# Editing a minibinder against an LprI-like protein

The starting design is a 79-residue minibinder that lies against a largely helical site on its target, a lysozyme inhibitor LprI-like N-terminal domain-containing protein from Flavobacteriales. All structures and binding effects here are computer predictions, not measurements.

Target sequence: MKNLITLILLFLSIYIFSQSKAQQENLIDLTESKCLNKKDISTAEMRNCTIKAKESWDQELNKYYNLLKSKLPKSAFESLKESQKQWMMYRDKEFAFISKFYFELKEGTMWNIVAENQKKDIVKNRALKLKMYYENLDY

Starting design: DEEKKWMAPLEAIYEKDGKVRTPADIAIGDTKEELEKKIEKAKEKFKKDNPDVKLLSFQPSIVGGATVKEFIKKAPEYL

Predicted complex (target, then binder):
């Protein structure tokens, strides 16, 4: 009976921890989704929902970059710093191309929304990558 | 889980000195019937604004059971 209760508590702890981690990753996405689900939302409002999500992912990215800076040995952090510098150059060039392709070559608000979502995903994917590095560091 | 919606891209193809496409837009409804009403309203607005052109196509692919974010990622494929 005590061994079974201990196993149940261990599984509940693992489940609760997994739900807490998923909840934190989903908060920015959930906020964006609630914004996008507004009744009779305009395409300008839809784009703004995604811009705000991109800004939140940028803040999340900077949070984990600074956490890694505080924890990594100097030589490892210098390697991350060079990686981040190249990623920022990629981001800026890709944003420029996304804008040229979707805002200049296409017509209609659908394409503006498609473009903004692609820009947001570039930032989100980097933020999640840095978060993964930070979490793996503590293991 | 995220809320599921009924969605369609809105694009008319019409004849005026060759085939022309309207700028692409998005319609969203909580039910299929609500979405279909928005599509019909957009078609009637096109006809009102363009009384002298020949409408060739206004039949968007209707998507149900997806979130708005899922639709946005694949929206060009539904044109």
């Amino acid at each position: 009976m005590k061994n079974l209760i201990t196993l149940i508590l261990l599984f509940l702890s693992i489940y609760i921890f997994s739900q807490s981690k998923a909840q934190q990753e989903n908060l920015i996405d959930l906020t964006e989704s609630k914004c996008l689900n507004k009744k009779d939302i305009s395409t300008a409002e839809m784009r703004n929902c995604t811009i705000k999500a991109k800004e939140s992912w940028d803040q999340e990215l900077n949070k984990y970059y600074n956490l890694l800076k505080s924890k990594l040995p100097k030589s490892a952090f210098e390697s991350l710093k060079e990686s981040q510098k190249q990623w920022m150059m990629y981001r800026d060039k890709e944003f420029a191309f996304i804008s040229k392709f979707y805002f200049e070559l296409k017509e209609g608000t659908m394409w503006n929304i498609v473009a903004e979502n692609q820009k947001k995903d570039i930032v989100k994917n980097r933020a999640l990558k840095l978060k993964m590095y930070y979490e793996n560091l503590d293991y | 889980d995220e809320e599921k919606k009924w969605m369609a891209p809105l694009e008319a193809i019409y004849e005026k000195d060759g085939k022309v496409r309207t700028p692409a837009d998005i319609a969203i409804g909580d039910t299929k019937e609500e979405l279909e009403k928005k599509i019909e309203k957009a078609k009637e607005k096109f006809k009102k604004d363009n009384p002298d052109v020949k409408l060739l196509s206004f039949q968007p692919s209707i998507v149900g059971g997806a979130t708005v974010k899922e639709f946005i990622k694949k929206a060009p494929e539904y044109l």

The binder's third strand makes backbone hydrogen bonds with target E107, T109 and M110. Its second helix rests on a mostly nonpolar surface that includes target L36, M46, M110, W111 and V114. The starting design serves as the initial working design.

## L79N

Problem: The binder's C-terminal L79 packs against target M110 and W111. What does asparagine do there?

Solution: Predicted binding is essentially unchanged, and the edit is not kept. N79 only grazes those residues, but new contacts elsewhere, including a salt bridge from binder R21 to target E107, may compensate.

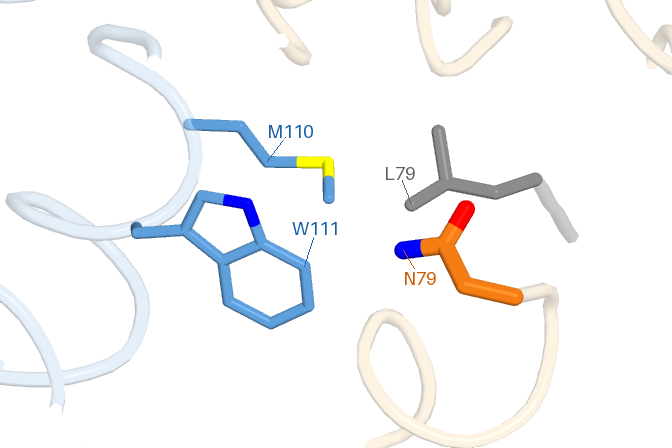
L79N beside target M110 and W111, with the old side chain gray, the new one orange and target residues blue. These views use one predicted model apiece and draw its polar contacts as dashes; the text goes by what most predictions agree on, which may be fewer bonds.

## E2V

Problem: Binder E2, in the N-terminal loop, rests on target S33 and hydrogen-bonds to it. How does valine fare?

Solution: The variant is a far poorer predicted binder, with no reliable placement, and is dropped. Valine cannot make that hydrogen bond, though this alone may not explain so large an effect.

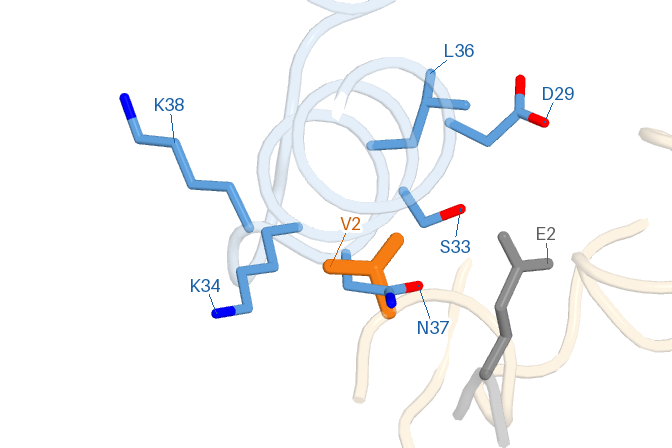
E2V overlaid on the earlier pose, near target S33 and N37.

## A24W

Problem: Binder A24, in the third strand, touches target M110 and makes the backbone hydrogen bonds to E107, T109 and M110. What follows from tryptophan?

Solution: Predicted affinity decreases sharply, so alanine stays. The binding mode becomes uncertain, probably because a bulky ring cannot fit where two backbones approach so closely.

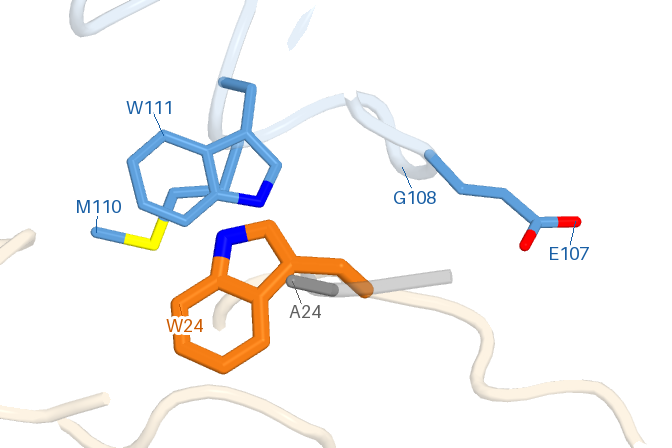
A24W near target E107, G108, M110 and W111.

## P76L

Problem: Binder P76, in the second helix, sits against target W111 and V114. How does leucine compare?

Solution: It ranks much lower and is discarded. No dependable pose emerges, suggesting that nonpolar character is not enough and that proline's compact ring or backbone constraint matters.

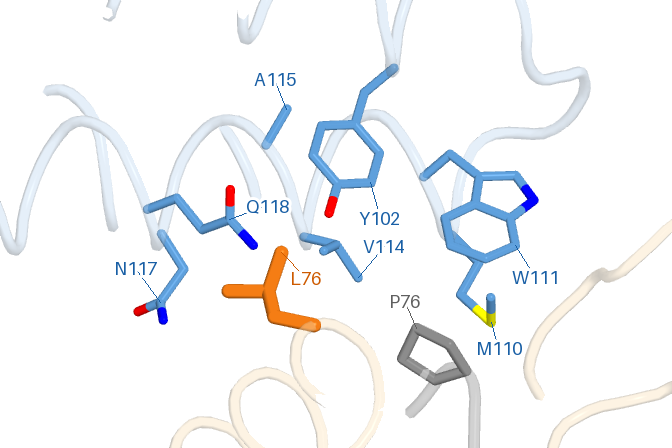
P76L overlaid on the earlier pose, near target W111 and V114.

## D30Q

Problem: Binder D30, in a loop, forms a salt bridge with target K39. What happens with neutral glutamine?

Solution: Predicted binding is stronger, and this variant becomes the working design. Q30 has no lasting target contact, and binder E34 also loses its bridge to K39, while binder K69 loses a hydrogen bond to target S33. However, binder K5 gains a hydrogen bond to the backbone of target N37, and binder R21 pairs with target E107. The benefit may come from this resettling.

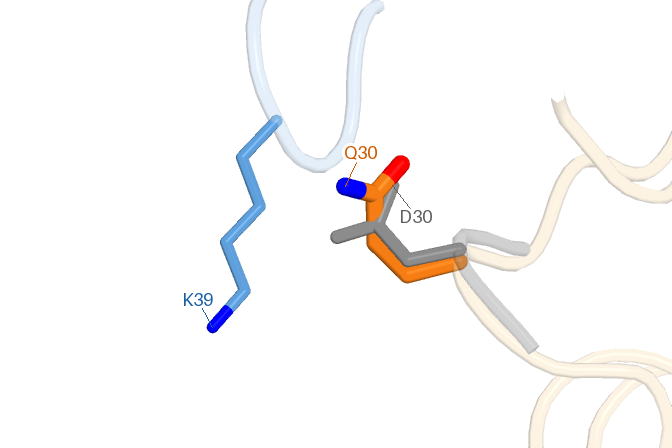
D30Q beside target K39.

## I26L

Problem: Binder I26, in the third strand, packs against target M110 and I113. What does its isomer leucine do?

Solution: The edit is predicted to destabilize the complex greatly and is rejected. L26 contacts target M46 instead. Isoleucine branches next to the backbone, which suits strands and probably directs its bulk toward M110 and I113.

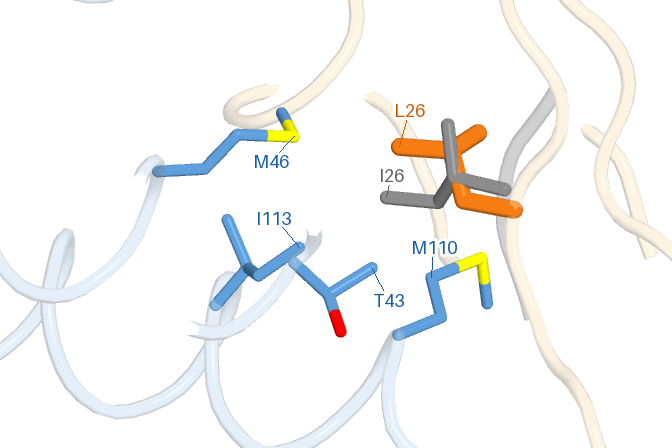
I26L among target M46, M110 and I113.

## I26E

Problem: What if the same binder isoleucine, against target M110 and I113, becomes glutamate?

Solution: Predicted binding is far weaker, and I26 remains. The binder cannot be placed with confidence. Glutamate lacks isoleucine's shape and would also bring a charge into nonpolar surroundings.

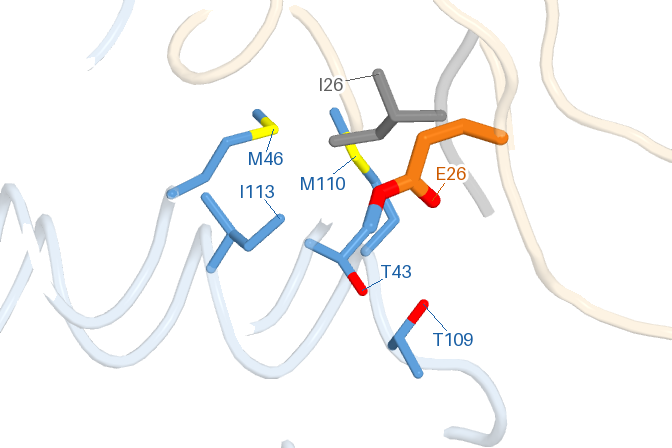
I26E near target M46, M110 and I113.

## P76K

Problem: Binder P76 covers target W111 and V114. How does lysine fare in its place?

Solution: This is a much poorer predicted binder, without a trustworthy pose, and it is set aside. Like leucine, lysine lacks the ring, and its charge is probably ill suited to this patch.

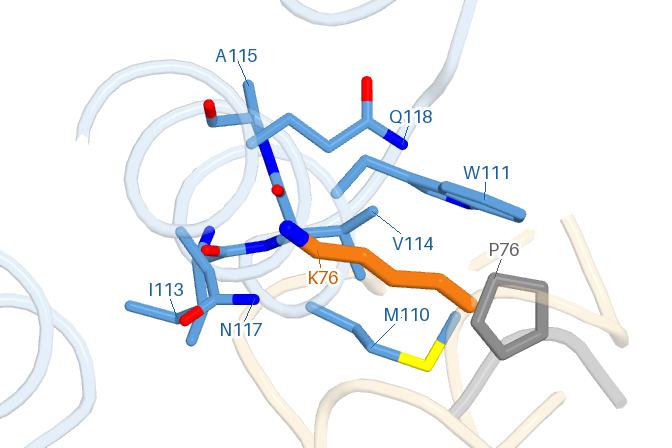
P76K overlaid on the earlier pose, near target W111 and V114.

## E3K

Problem: Binder E3, in the N-terminal loop, only brushes target N37. What does reversing its charge do?

Solution: The variant ranks about level with the working design, which is retained. K3 is equally peripheral, so charge seems to matter little here.

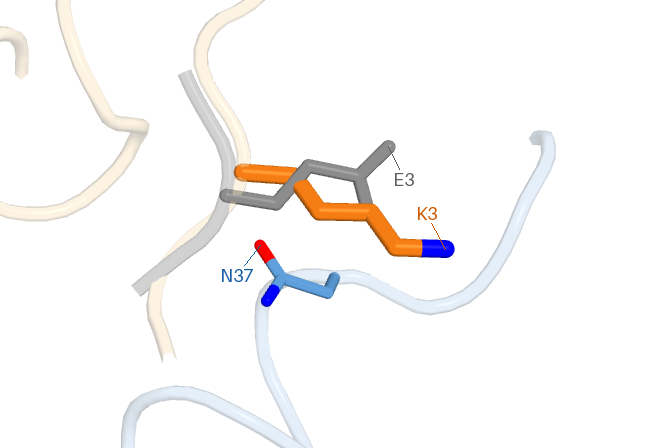
E3K beside target N37.

## E2V with Q30 present

Problem: In the working design carrying D30Q, binder E2 scarcely reaches target S33. How does valine fare in this setting?

Solution: Predicted affinity increases, and E2V joins D30Q in the working design. V2 packs against target S33 and N37, and binder E3 and V68 gain backbone hydrogen bonds to N37, although binder K69 loses its salt bridge to target E32. Glutamate had already lost its hydrogen bond, so replacing it plausibly costs less than before. The same edit can thus have opposite predicted effects in designs one residue apart.

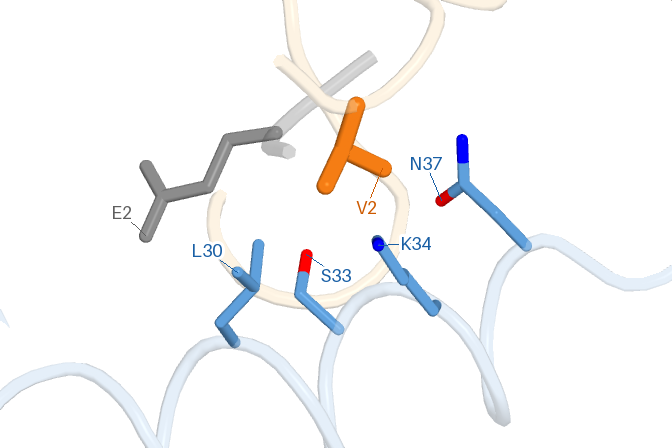
E2V beside target S33 and N37.

## G64P

Problem: Binder G64, in the fifth strand, has no consistent contact with the target. What does proline do there?

Solution: Predicted binding weakens greatly, so glycine stays. P64 makes no steady contact either, leaving the result unexplained by the interface. Proline may distort the binder's own fold by restricting a flexible backbone position.

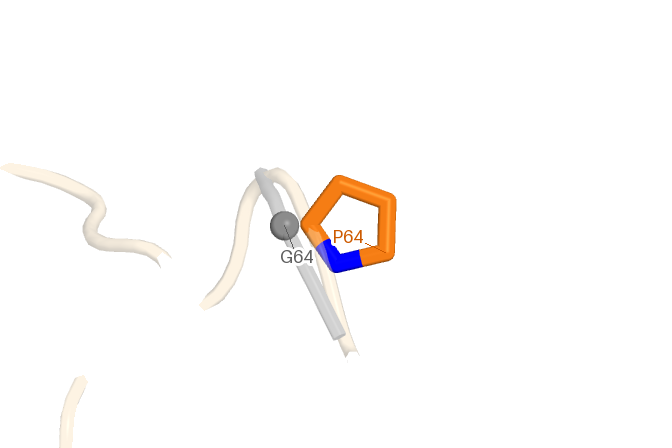
G64P, with no target residue close enough to show.

## R21Y

Problem: Binder R21, in the second strand, forms a salt bridge with target E107. How does tyrosine compare?

Solution: Predicted affinity holds about steady, and the edit is not adopted. Y21 hardly touches E107, which suggests the bridge is dispensable.

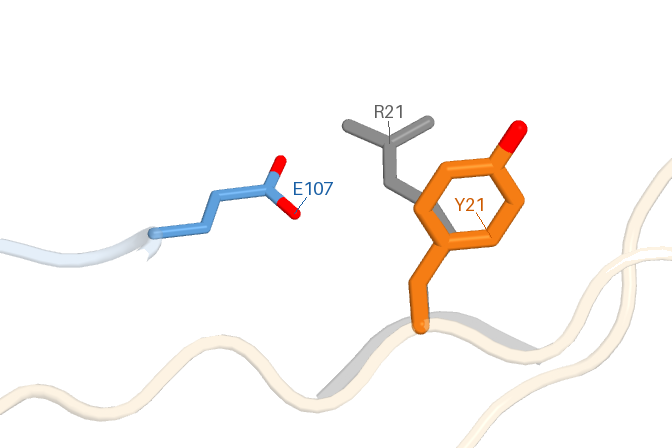
R21Y beside target E107.

## P23S

Problem: Binder P23, in the loop before the third strand, leans on target E107. What follows from serine?

Solution: The ranking barely moves, so P23 stays. S23 keeps the contact, while binder Y14 gains a hydrogen bond to E107 and binder A24 reaches target W111. A small polar residue seems adequate beside this polar loop.

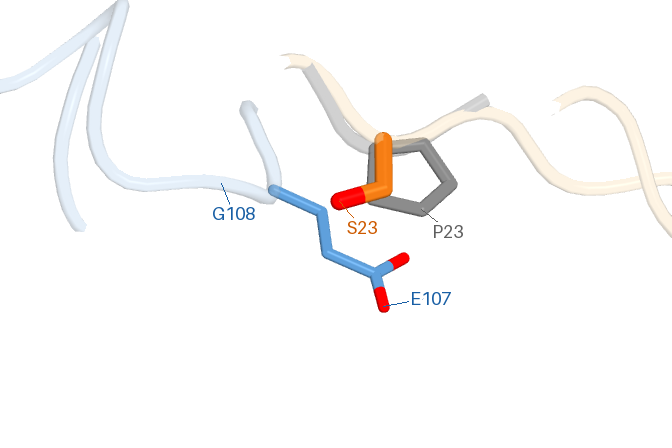
P23S beside target E107 and G108.

## I28D

Problem: Binder I28, in the third strand, rests on target M46. What happens with aspartate?

Solution: The edit is predicted to destabilize the complex severely and is dropped. The pose is no longer well defined. A short, charged side chain is probably a poor partner for methionine.

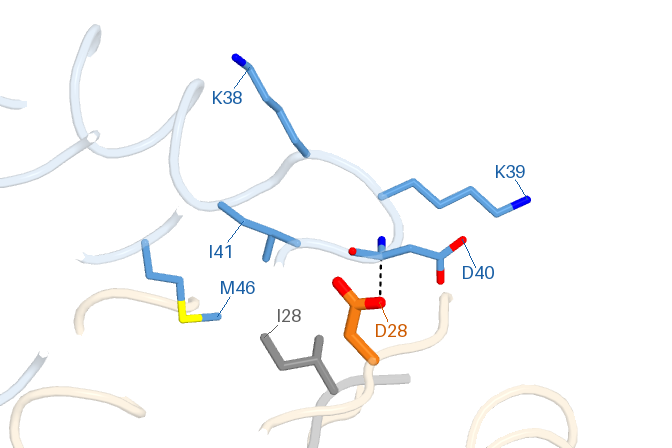
I28D near target K39, D40, I41 and M46.

## A75K

Problem: Binder A75, in the second helix, touches target M110. What does lysine bring?

Solution: The variant ranks far lower, and alanine is kept. K75 reaches target M110, W111 and V114, but binder P76 loses its hold on the latter two. The long side chain appears to displace a better-fitting neighbor.

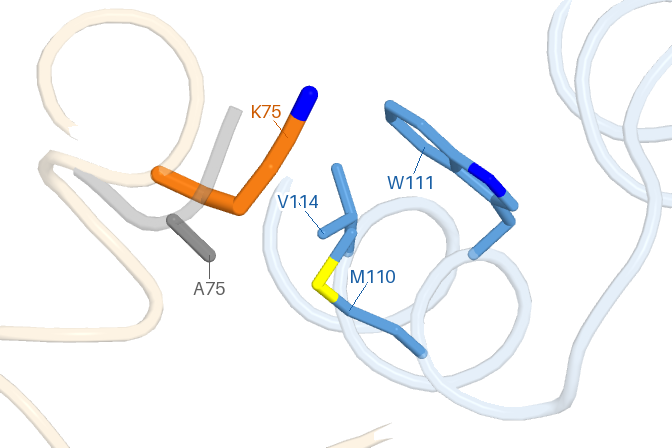
A75K against target M110, W111 and V114.

## P76S

Problem: How does serine fare in place of binder P76, which packs against target W111 and V114?

Solution: Predicted affinity decreases steeply, and proline remains. S76 hydrogen-bonds to target N117 instead, and binder I26, A75 and L79 all lose their packing on target M110. With larger and smaller replacements alike ranking lower, the proline ring probably helps seat this whole region.

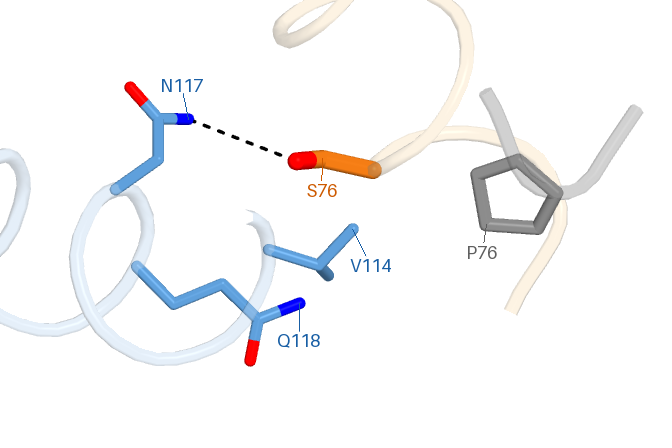
P76S near target V114, N117 and Q118, with the old binder overlaid on the new pose.

## V68N

Problem: Binder V68, in the second helix, packs against target L36 and N37 and has a backbone hydrogen bond to N37. What does asparagine do?

Solution: It gives a far poorer predicted binder and is not kept. No convincing pose is found, perhaps because a polar amide cannot replace valine's nonpolar contact with L36.

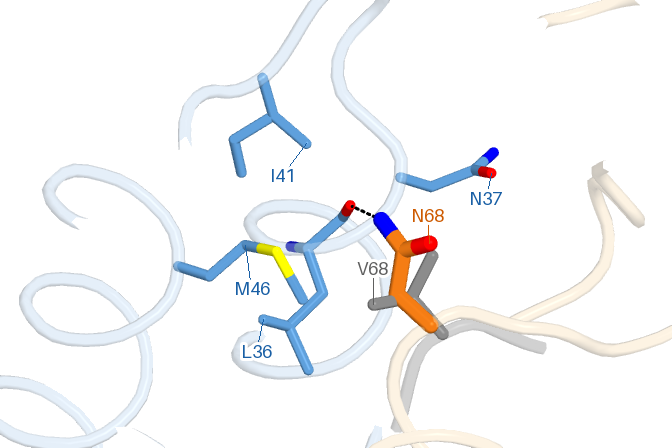
V68N near target L36, N37, I41 and M46.

## The final design

The best design carries D30Q and E2V. It ranks far higher than the starting design, and its interface is predicted with confidence.

Final sequence: DVEKKWMAPLEAIYEKDGKVRTPADIAIGQTKEELEKKIEKAKEKFKKDNPDVKLLSFQPSIVGGATVKEFIKKAPEYL

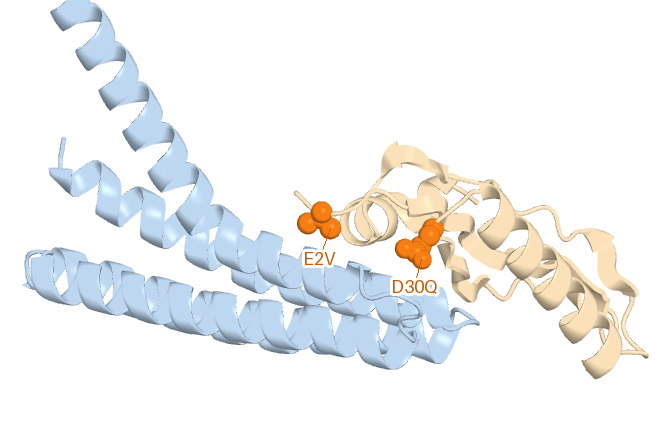
The final complex, with the target pale blue, the binder pale orange and the side chains changed by E2V and D30Q as orange spheres.

## What this target wants

The predictions favor a closely fitted nonpolar core beside backbone hydrogen bonds to target E107, T109 and M110. On the binder, that means small residues at 24 and 75 against target M110, isoleucine at 26 against M110 and at 28 against M46, and proline at 76 against W111 and V114. Around target S33, L36 and N37, they favor valine at binder 68 and, with Q30 present, at binder 2.

Peripheral salt bridges appear less important: neutral glutamine is preferred to aspartate at binder 30, and binder positions 3, 21, 23 and 79 each tolerate the replacement tried. The predictions argue against bulk at binder 24 or 75, charge at 26 or 28, a polar residue at 68, proline at 64 and loss of proline at 76. Even leucine for isoleucine at 26 is disfavored, so shape seems to count as much as nonpolar character.